Scientist: The target is a cupin domain-containing (S)-ureidoglycine aminohydrolase from Labedella.

Target sequence: MPDLVPAPNSVLHLADVALDPLDAGDGAPPTRWTELGPVVDGGGDVVSMGVWEMEPGVAFDTEADEVFVVLSGDGSIDFLDTGEGVVIGAGDLVRLAAGSRTRWTVTRTIRKLYLAP

Starting antibody Fv, heavy chain (HC) and light chain (LC), each numbered sequentially: VH: DVQLQESGPSLVKPSQTLSLTCSVTGDSISKGGWSWIRKFPGNRLEYMGYVFEHGTTNYNPSLKSRISITRDTSKNQYYLDLNSVTTEDTATYYCANYLGDYWGQGTLVTVSA VL: DIVLTQSPATLSVTPGNSVSLSCRASQSVSNFLHWYQQKSHESPRLLIKYASTRLSGIPSRFRGRGRGTRFRLSINSVETEDFGMYFCQQTDQEPSTFGGGTKLEIK

The predicted pose of the binder on its target:
């Protein structure tokens, strides 16, 4: 029986969630995250929810499928396969496609709530 | 139909700044990325750099102290400035979109006393 | 910088015959390798992106293959409009780099 997050009839204050360091490789800004658990009790495909945070700096990644909400911070994402980019900040909803090569430029620590399969 | 067109001087003296304009029609330069590439005598191509849609630039390290790529989205133009040129900068200069599927026709710039 | 080495430097062929052009990278570029054609007095024309994907309008006689450090462009039954220079380009690591080119000429 999956324990859905947040628990029924409860609130989780996302600003207060403690995060663990993520090894993002040499030269990457400090990055932290935690998985909170499943959001939907699914028959086959579980959508998981977590919190991720990156301090100011530049980082490169190959993305997985993900939707996220920026809770706080400022930055931009360049999509290196297309030359397109987005500026992101608090309140923005963002979708990342699996396989996308990205360059994140964070100017103020970004904290995000993400949903991933 | 997307078209790119280089314009600027064909002759520049050593130590001067080479300045070129790329005029784009059929698409907005406020979207995507936009590049400068040059071809030296002897068919060697060099990727000089690009500007992405929200202003991020990236330059070939071999040119970093001398190169600037800028844009004017209201004119749908982007620009190359290459400072302190020498005869080794003689080349055909191309503008192209970042993906490389649209190129200007190229403009030969000769650096000579 | 990633060095792309193209061979041969010149390839002489009678129209109707098939050829294969080589591009070798100094380190892996995954599939981020692209092929251009440049005819005399023309701009480069992108033929193949991501090692093997033909752009719209490119004849099926052009085929790309490879991954990592070794790539080939094949032209089956070369036609007279195919003569010119061929360049590979990598976009895996910045700065993007080009190979030295292969000149395809009539025998």
């Amino acid at each position: 029986m999956p324990d859905l997050v947040p628990a029924p009839n409860s609130v989780l204050h996302l600003a207060d969630v403690a995060l663990d360091p993520l090894d993002a490789g040499d030269g990457a800004p400090p990055t932290r995250w935690t998985e909170l658990g499943p959001v939907v009790d699914g028959g086959g495909d579980v959508v998981s929810m977590g919190v991720w945070e990156m301090e100011p700096g530049v980082a490169f990644d190959t993305e997985a499928d993900e939707v996220f909400v920026v809770l706080s911070g400022d930055g931009s994402i360049d999509f290196l396969d297309t030359g397109e980019g987005v500026v992101i900040g608090a309140g923005d909803l963002v979708r990342l496609a699996a396989g996308s090569r990205t360059r994140w430029t964070v100017t103020r620590t970004i904290r995000k709530l993400y949903l991933a399969p | 139909d997307v078209q790119l067109q280089e314009s600027g001087p064909s002759l520049v003296k050593p130590s001067q700044t080479l300045s070129l304009t790329c005029s784009v029609t059929g698409d907005s330069i406020s979207k995507g990325g936009w590049s400068w590439i040059r071809k030296f005598p002897g068919n060697r191509l060099e990727y000089m750099g690009y500007v992405f849609e929200h202003g991020t630039t990236n330059y070939n390290p071999s040119l970093k102290s001398r190169i600037s790529i800028t844009r004017d989205t209201s004119k749908n133009q982007y620009y190359l400035d290459l400072n302190s040129v020498t005869t080794e900068d003689t080349a055909t200069y191309y503008c192209a979109n970042y993906l490389g599927d649209y190129w200007g026709q190229g403009t030969l710039v000769t650096v000579s006393a | 910088d990633i060095v792309l080495t193209q061979s041969p430097a010149t390839l002489s062929v009678t129209p109707g015959n098939s050829v294969s052009l080589s591009c070798r990278a100094s380190q892996s570029v995954s599939n981020f390798l692209h092929w251009y054609q440049q005819k005399s007095h023309e701009s480069p024309r992108l033929l193949i992106k991501y090692a093997s994907t033909r752009l719209s309008g490119i004849p099926s006689r052009f085929r790309g293959r490879g991954r990592g450090t070794r790539f080939r462009l094949s032209i089956n039954s070369v036609e007279t409009e195919d003569f010119g220079m061929y360049f590979c380009q990598q976009t895996d690591q910045e700065p993007s780099t080009f190979g030295g080119g292969t000149k395809l000429e009539i025998k």

Colleague: All structures and binding effects here are computed rather than measured, and may be mistaken.

Scientist: Can HC E53M be regarded as beneficial for predicted engagement of the target?

Colleague: No, it is predicted to be highly detrimental. In CDR-H2, E53 rests against target E84 and hydrogen-bonds to the backbone of target G85. The mutant has no reliable placement on the target. Methionine is similarly long but nonpolar, so this spot probably wants a polar tip.

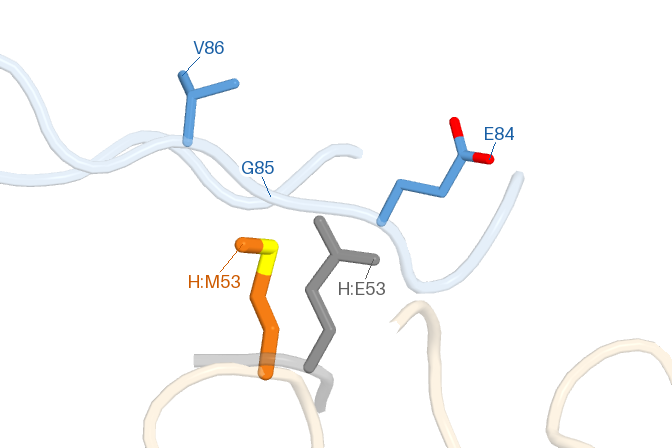
HC E53M overlaid on the reference pose by target E84, G85 and V86, with the old side chain gray, the new orange and the target blue. Only one of the repeated predictions is pictured each time, with dashes for its possible hydrogen bonds; a bond that most other predictions lack is treated as absent in the text.

Scientist: Does LC L55E push the predicted affinity up or down?

Colleague: Neither direction, it seems. This CDR-L2 position makes no lasting target contact as leucine or glutamate, which may be why the added charge matters little. The starting design remains the reference.

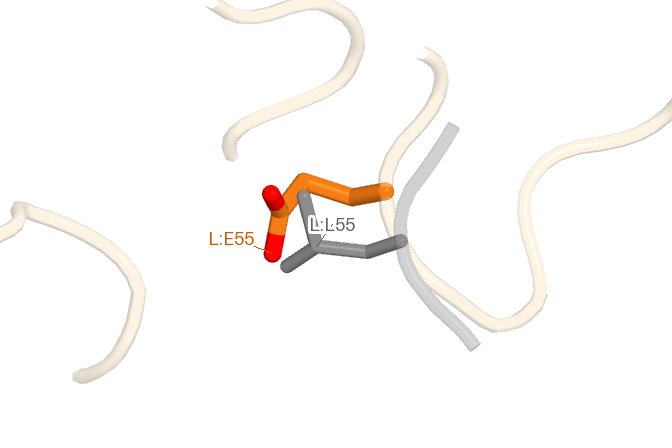
LC L55E, with no target residue near enough to draw.

Scientist: Is the mutant with HC Y50F, F52L and Y98F a predicted improvement or regression?

Colleague: A large regression. In the reference, Y50 hydrogen-bonds to target R103, and F52 covers target D78, L80 and G83. Y98, in CDR-H3, lies against target L80, T82 and G83 and hydrogen-bonds to the L80 backbone. With two hydroxyls and an aromatic ring gone, no dependable complex emerges, but this mutant cannot tell us which loss matters.

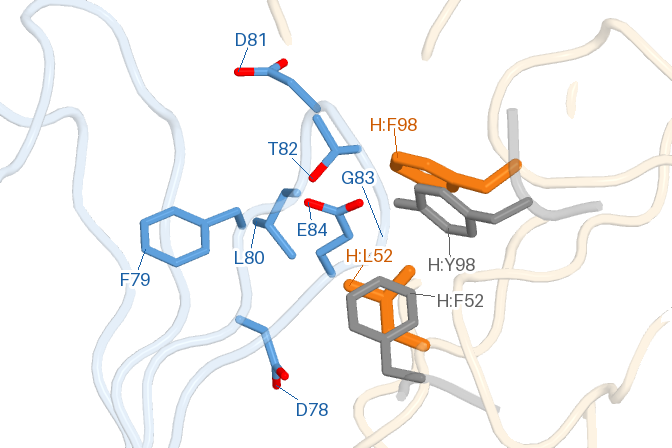
HC Y98F and F52L beside target residues D78 through E84.

Scientist: True or false: combining HC G32V with LC Y50E and D92S strengthens predicted binding.

Colleague: False; it is essentially unchanged, so the reference stays. HC G32 grazes target G83, and valine also brushes T82 and E84. LC Y50 loses its faint contact with target D81. LC D92 gives up a salt bridge and a backbone hydrogen bond to target R101, which serine only skims. Meanwhile, HC F52 replaces HC E53 against target E84. The salt bridge looks dispensable here, though gains and losses could be cancelling.

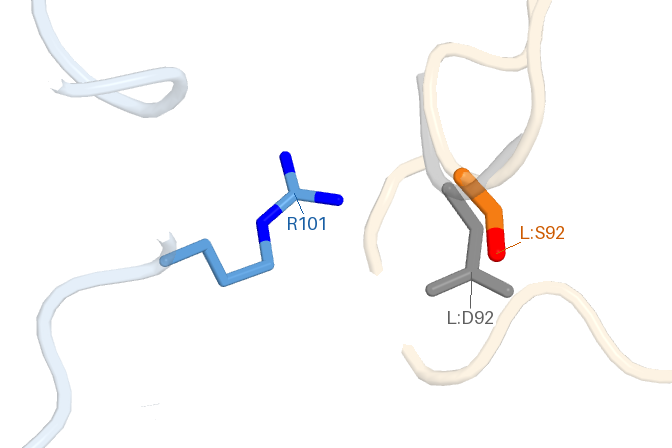
LC D92S next to target R101.

Scientist: Does modelled binding survive HC H54Y intact?

Colleague: No, it weakens sharply. H54, in CDR-H2, sits on target G85 and V87, along a strand. With tyrosine, the binding position becomes uncertain. My inference is that the longer ring is too bulky to lie there.

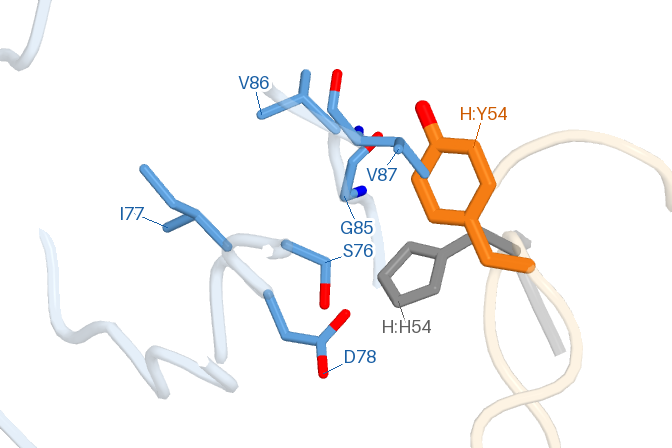
HC H54Y overlaid on the reference pose, with target S76 to D78 and G85 to V87.

Scientist: Is HC Y50F alone expected to benefit engagement?

Colleague: No, it is predicted to be very detrimental. Phenylalanine lacks the hydroxyl that lets Y50 hydrogen-bond to target R103, and the mutant finds no convincing fit. So little else changes that this bond looks important. The swap could by itself account for the earlier triple mutant's setback, though that doesn't clear the other two.

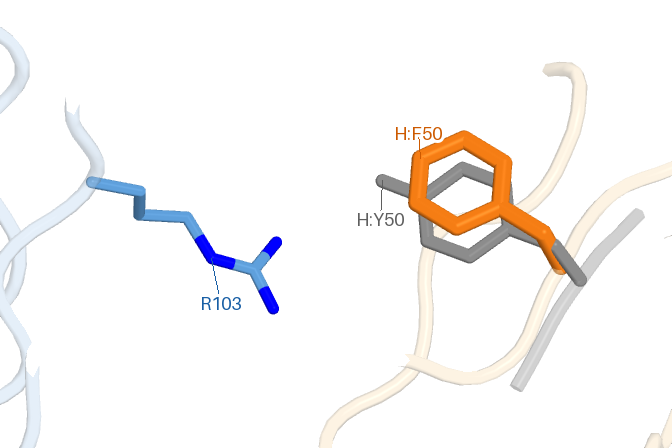
HC Y50F next to target R103.

Scientist: What's your opinion of HC L99F: predicted affinity up or down?

Colleague: Down, a long way. L99, in CDR-H3, leans on T82 in a target loop. With phenylalanine there is no trustworthy arrangement of the complex. Both residues are hydrophobic, so I suspect the trouble is the ring's size and rigid shape.

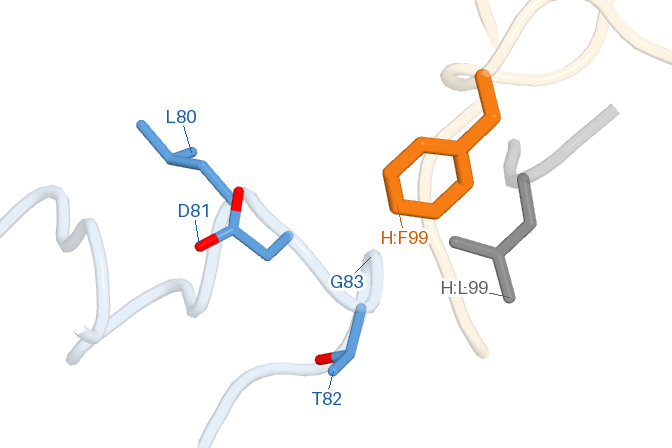
HC L99F beside target L80, D81, T82 and G83.

Scientist: In predicted binding, does LC D92L improve on the reference or regress?

Colleague: It regresses badly. D92, in CDR-L3, holds target R101 through both its charge and its backbone, while the leucine mutant cannot be placed with any assurance. Serine was tolerated alongside other swaps, so lost charge may not be the whole explanation. A small polar residue may suit the arginine's surroundings better than a greasy one.

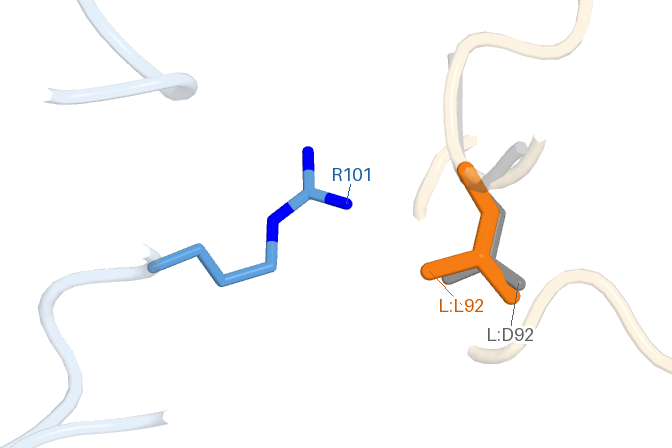
LC D92L overlaid on the reference pose near target R101.

Scientist: True or false: LC E94T is predicted to strengthen binding.

Colleague: False; modelled binding gets much weaker. E94, also in CDR-L3, forms a salt bridge with target R103, and the mutant has no well-defined docking position. Threonine is neutral and shorter, so it presumably offers neither the charge nor the reach for that pairing.

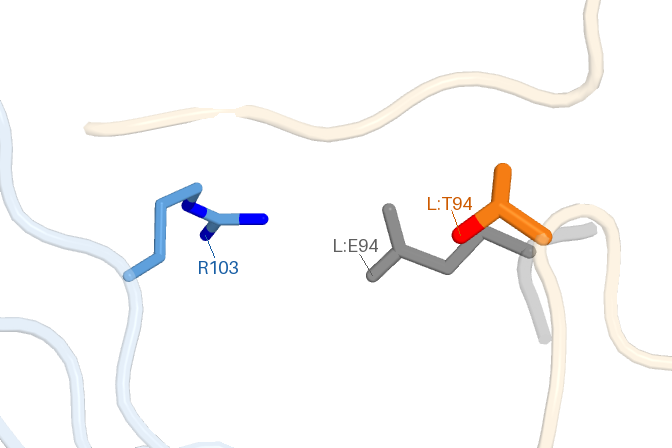
LC E94T overlaid on the reference pose near target R103.

Scientist: Does predicted binding come through HC L99Y intact?

Colleague: No, it falls steeply. Leucine's contact with target T82 again gives way to an unresolved complex. Adding a hydroxyl to the ring brings no rescue, which supports the idea that aromatics are too large here.

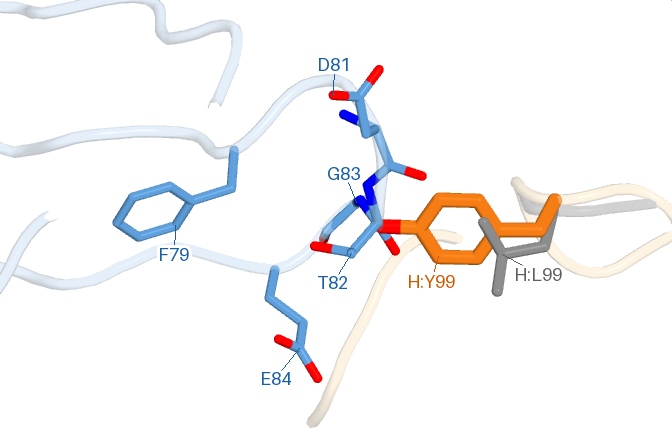
HC L99Y overlaid on the reference pose, with target F79 and D81 to E84.

Scientist: Can HC F52Y be counted as beneficial in the predictions?

Colleague: No, it is strongly detrimental to predicted binding. F52, in CDR-H2, fits against target D78, L80 and G83, but the tyrosine mutant has no credible binding mode. The extra hydroxyl may crowd that patch or be buried without a partner.

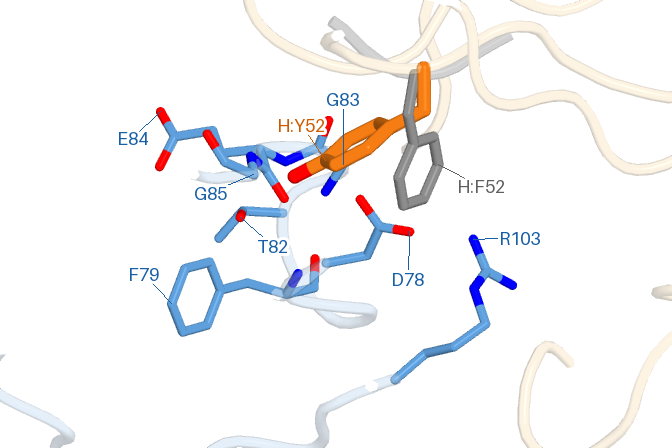
HC F52Y overlaid on the reference pose, with target D78, F79, T82 to G85 and R103.

Scientist: Do HC E53Q and L99T, together with LC F32Y, move the computed affinity up or down?

Colleague: Up, and this mutant becomes the reference. HC Q53 keeps the contact with target E84, and a backbone-to-backbone hydrogen bond with target G83 appears in place of the bond to G85. HC T99 still meets target T82, and LC Y32, in CDR-L1, still lies against target R101.

Glutamine stays polar while removing a negative charge beside target E84, which may ease repulsion, and threonine is compact. But the swaps arrive together, so none can claim the gain.

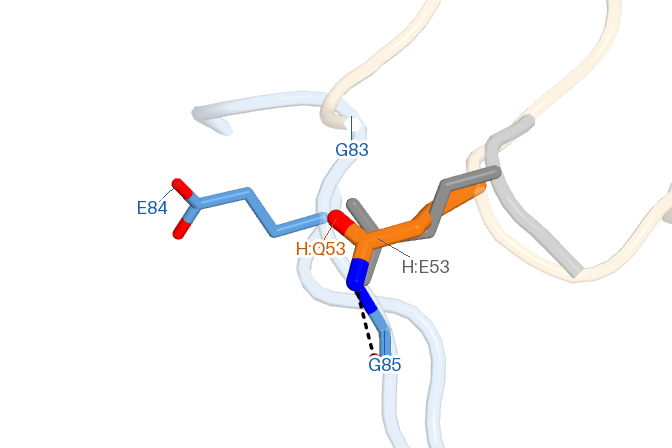
HC E53Q beside target G83, E84 and G85.

Scientist: Against that reference, is HC H54L a predicted improvement or regression?

Colleague: An improvement, and it is carried forward too. H54 by now touches target G85, V86 and V87 and hydrogen-bonds to the G85 backbone. Leucine loses that bond but keeps the contact with all three, and HC F52 gains contact with target R103. A medium-sized aliphatic side chain plausibly suits the valines better than histidine does, without tyrosine's bulk.

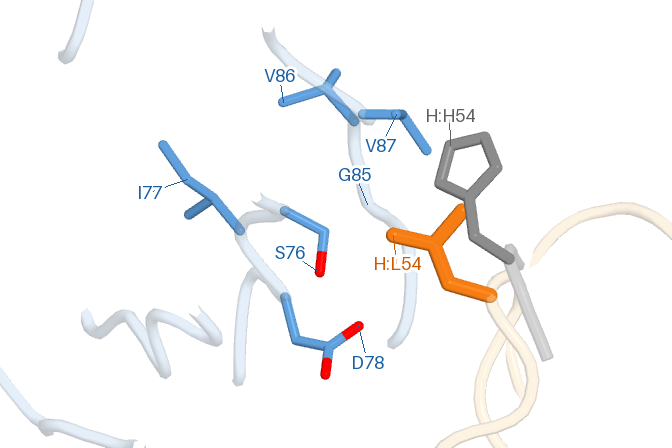
HC H54L with target S76 to D78 and G85 to V87.

Scientist: True or false: HC G32A, F52S and L54M together strengthen modelled binding.

Colleague: False; it gets far weaker, and the reference stands. G32's light contacts with target T82, G83 and E84 vanish with alanine. M54 covers the same target residues as leucine. S52 hydrogen-bonds to target D78, but gives up the ring's broad contact with D78, L80, G83 and R103. That lost surface is my main suspect, although the swap isn't isolated.

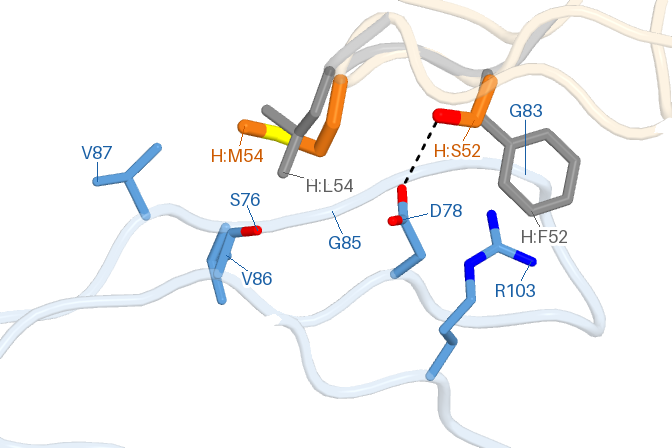
HC L54M and F52S with target S76, D78, G83, G85 to V87 and R103.

Scientist: Does predicted binding survive HC Y50W and Y98N plus LC D92Y?

Colleague: No, it weakens greatly. HC W50 trades the hydrogen bond to target R103 for contact with target L80 and G83, while HC T56 picks up a bond to R103. HC N98 retains only target T82, losing G83 and both the contact and the backbone bond with L80. LC Y92 keeps the backbone bond to target R101. Losing the two HC tyrosines is a plausible cause, but the blame can't be apportioned.

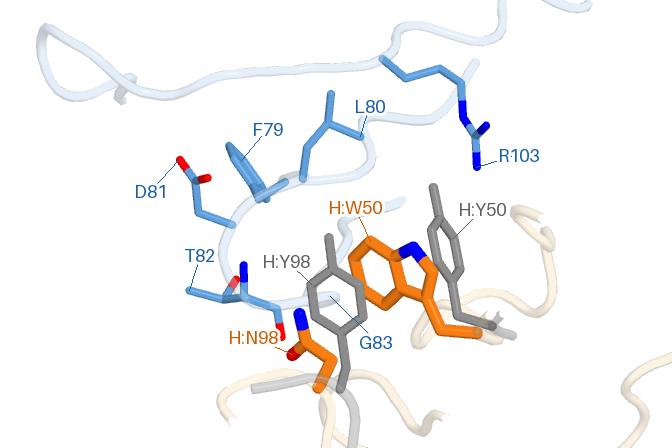
HC Y98N and Y50W with target F79 to G83 and R103.

Scientist: Which design comes out best overall?

Colleague: The one carrying HC E53Q, H54L and L99T with LC F32Y. It is predicted to bind far better than the start, with moderate confidence in the modelled interface.

Its sequence: VH: DVQLQESGPSLVKPSQTLSLTCSVTGDSISKGGWSWIRKFPGNRLEYMGYVFQLGTTNYNPSLKSRISITRDTSKNQYYLDLNSVTTEDTATYYCANYTGDYWGQGTLVTVSA VL: DIVLTQSPATLSVTPGNSVSLSCRASQSVSNYLHWYQQKSHESPRLLIKYASTRLSGIPSRFRGRGRGTRFRLSINSVETEDFGMYFCQQTDQEPSTFGGGTKLEIK

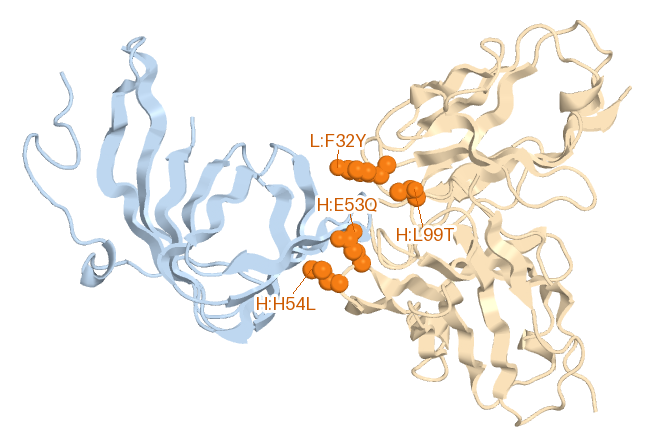
The whole final complex, with the target pale blue, the binder pale orange and side chains that differ from the start as orange spheres.

Scientist: So what does this target want from a binder?

Colleague: The predictions favor close coverage of the target's loop and strands from D78 to V87, plus partners for its R101 and R103.

On the HC, that means tyrosine at 50 to hydrogen-bond with target R103, and phenylalanine at 52 across target D78, L80, G83 and R103. T56 adds a bond to target D78. Position 53 seems to want a polar residue such as glutamine by target G83 to G85, and 54 a leucine against the target's valines. Y98 grips the target loop at L80, though it is never varied alone, and 99 suits a nonaromatic residue such as threonine against target T82.

On the LC, an aromatic at 32 and the backbones of T91 and D92 hold target R101. E94 is worth keeping, although its salt bridge to target R103 isn't evident in the final model.

The predictions disfavor methionine at HC 53, tyrosine at HC 52 or 54, aromatics at HC 99, leucine at LC 92 and threonine at LC 94. Even one hydroxyl, removed at HC 50 or added at HC 52, is predicted to cost a great deal.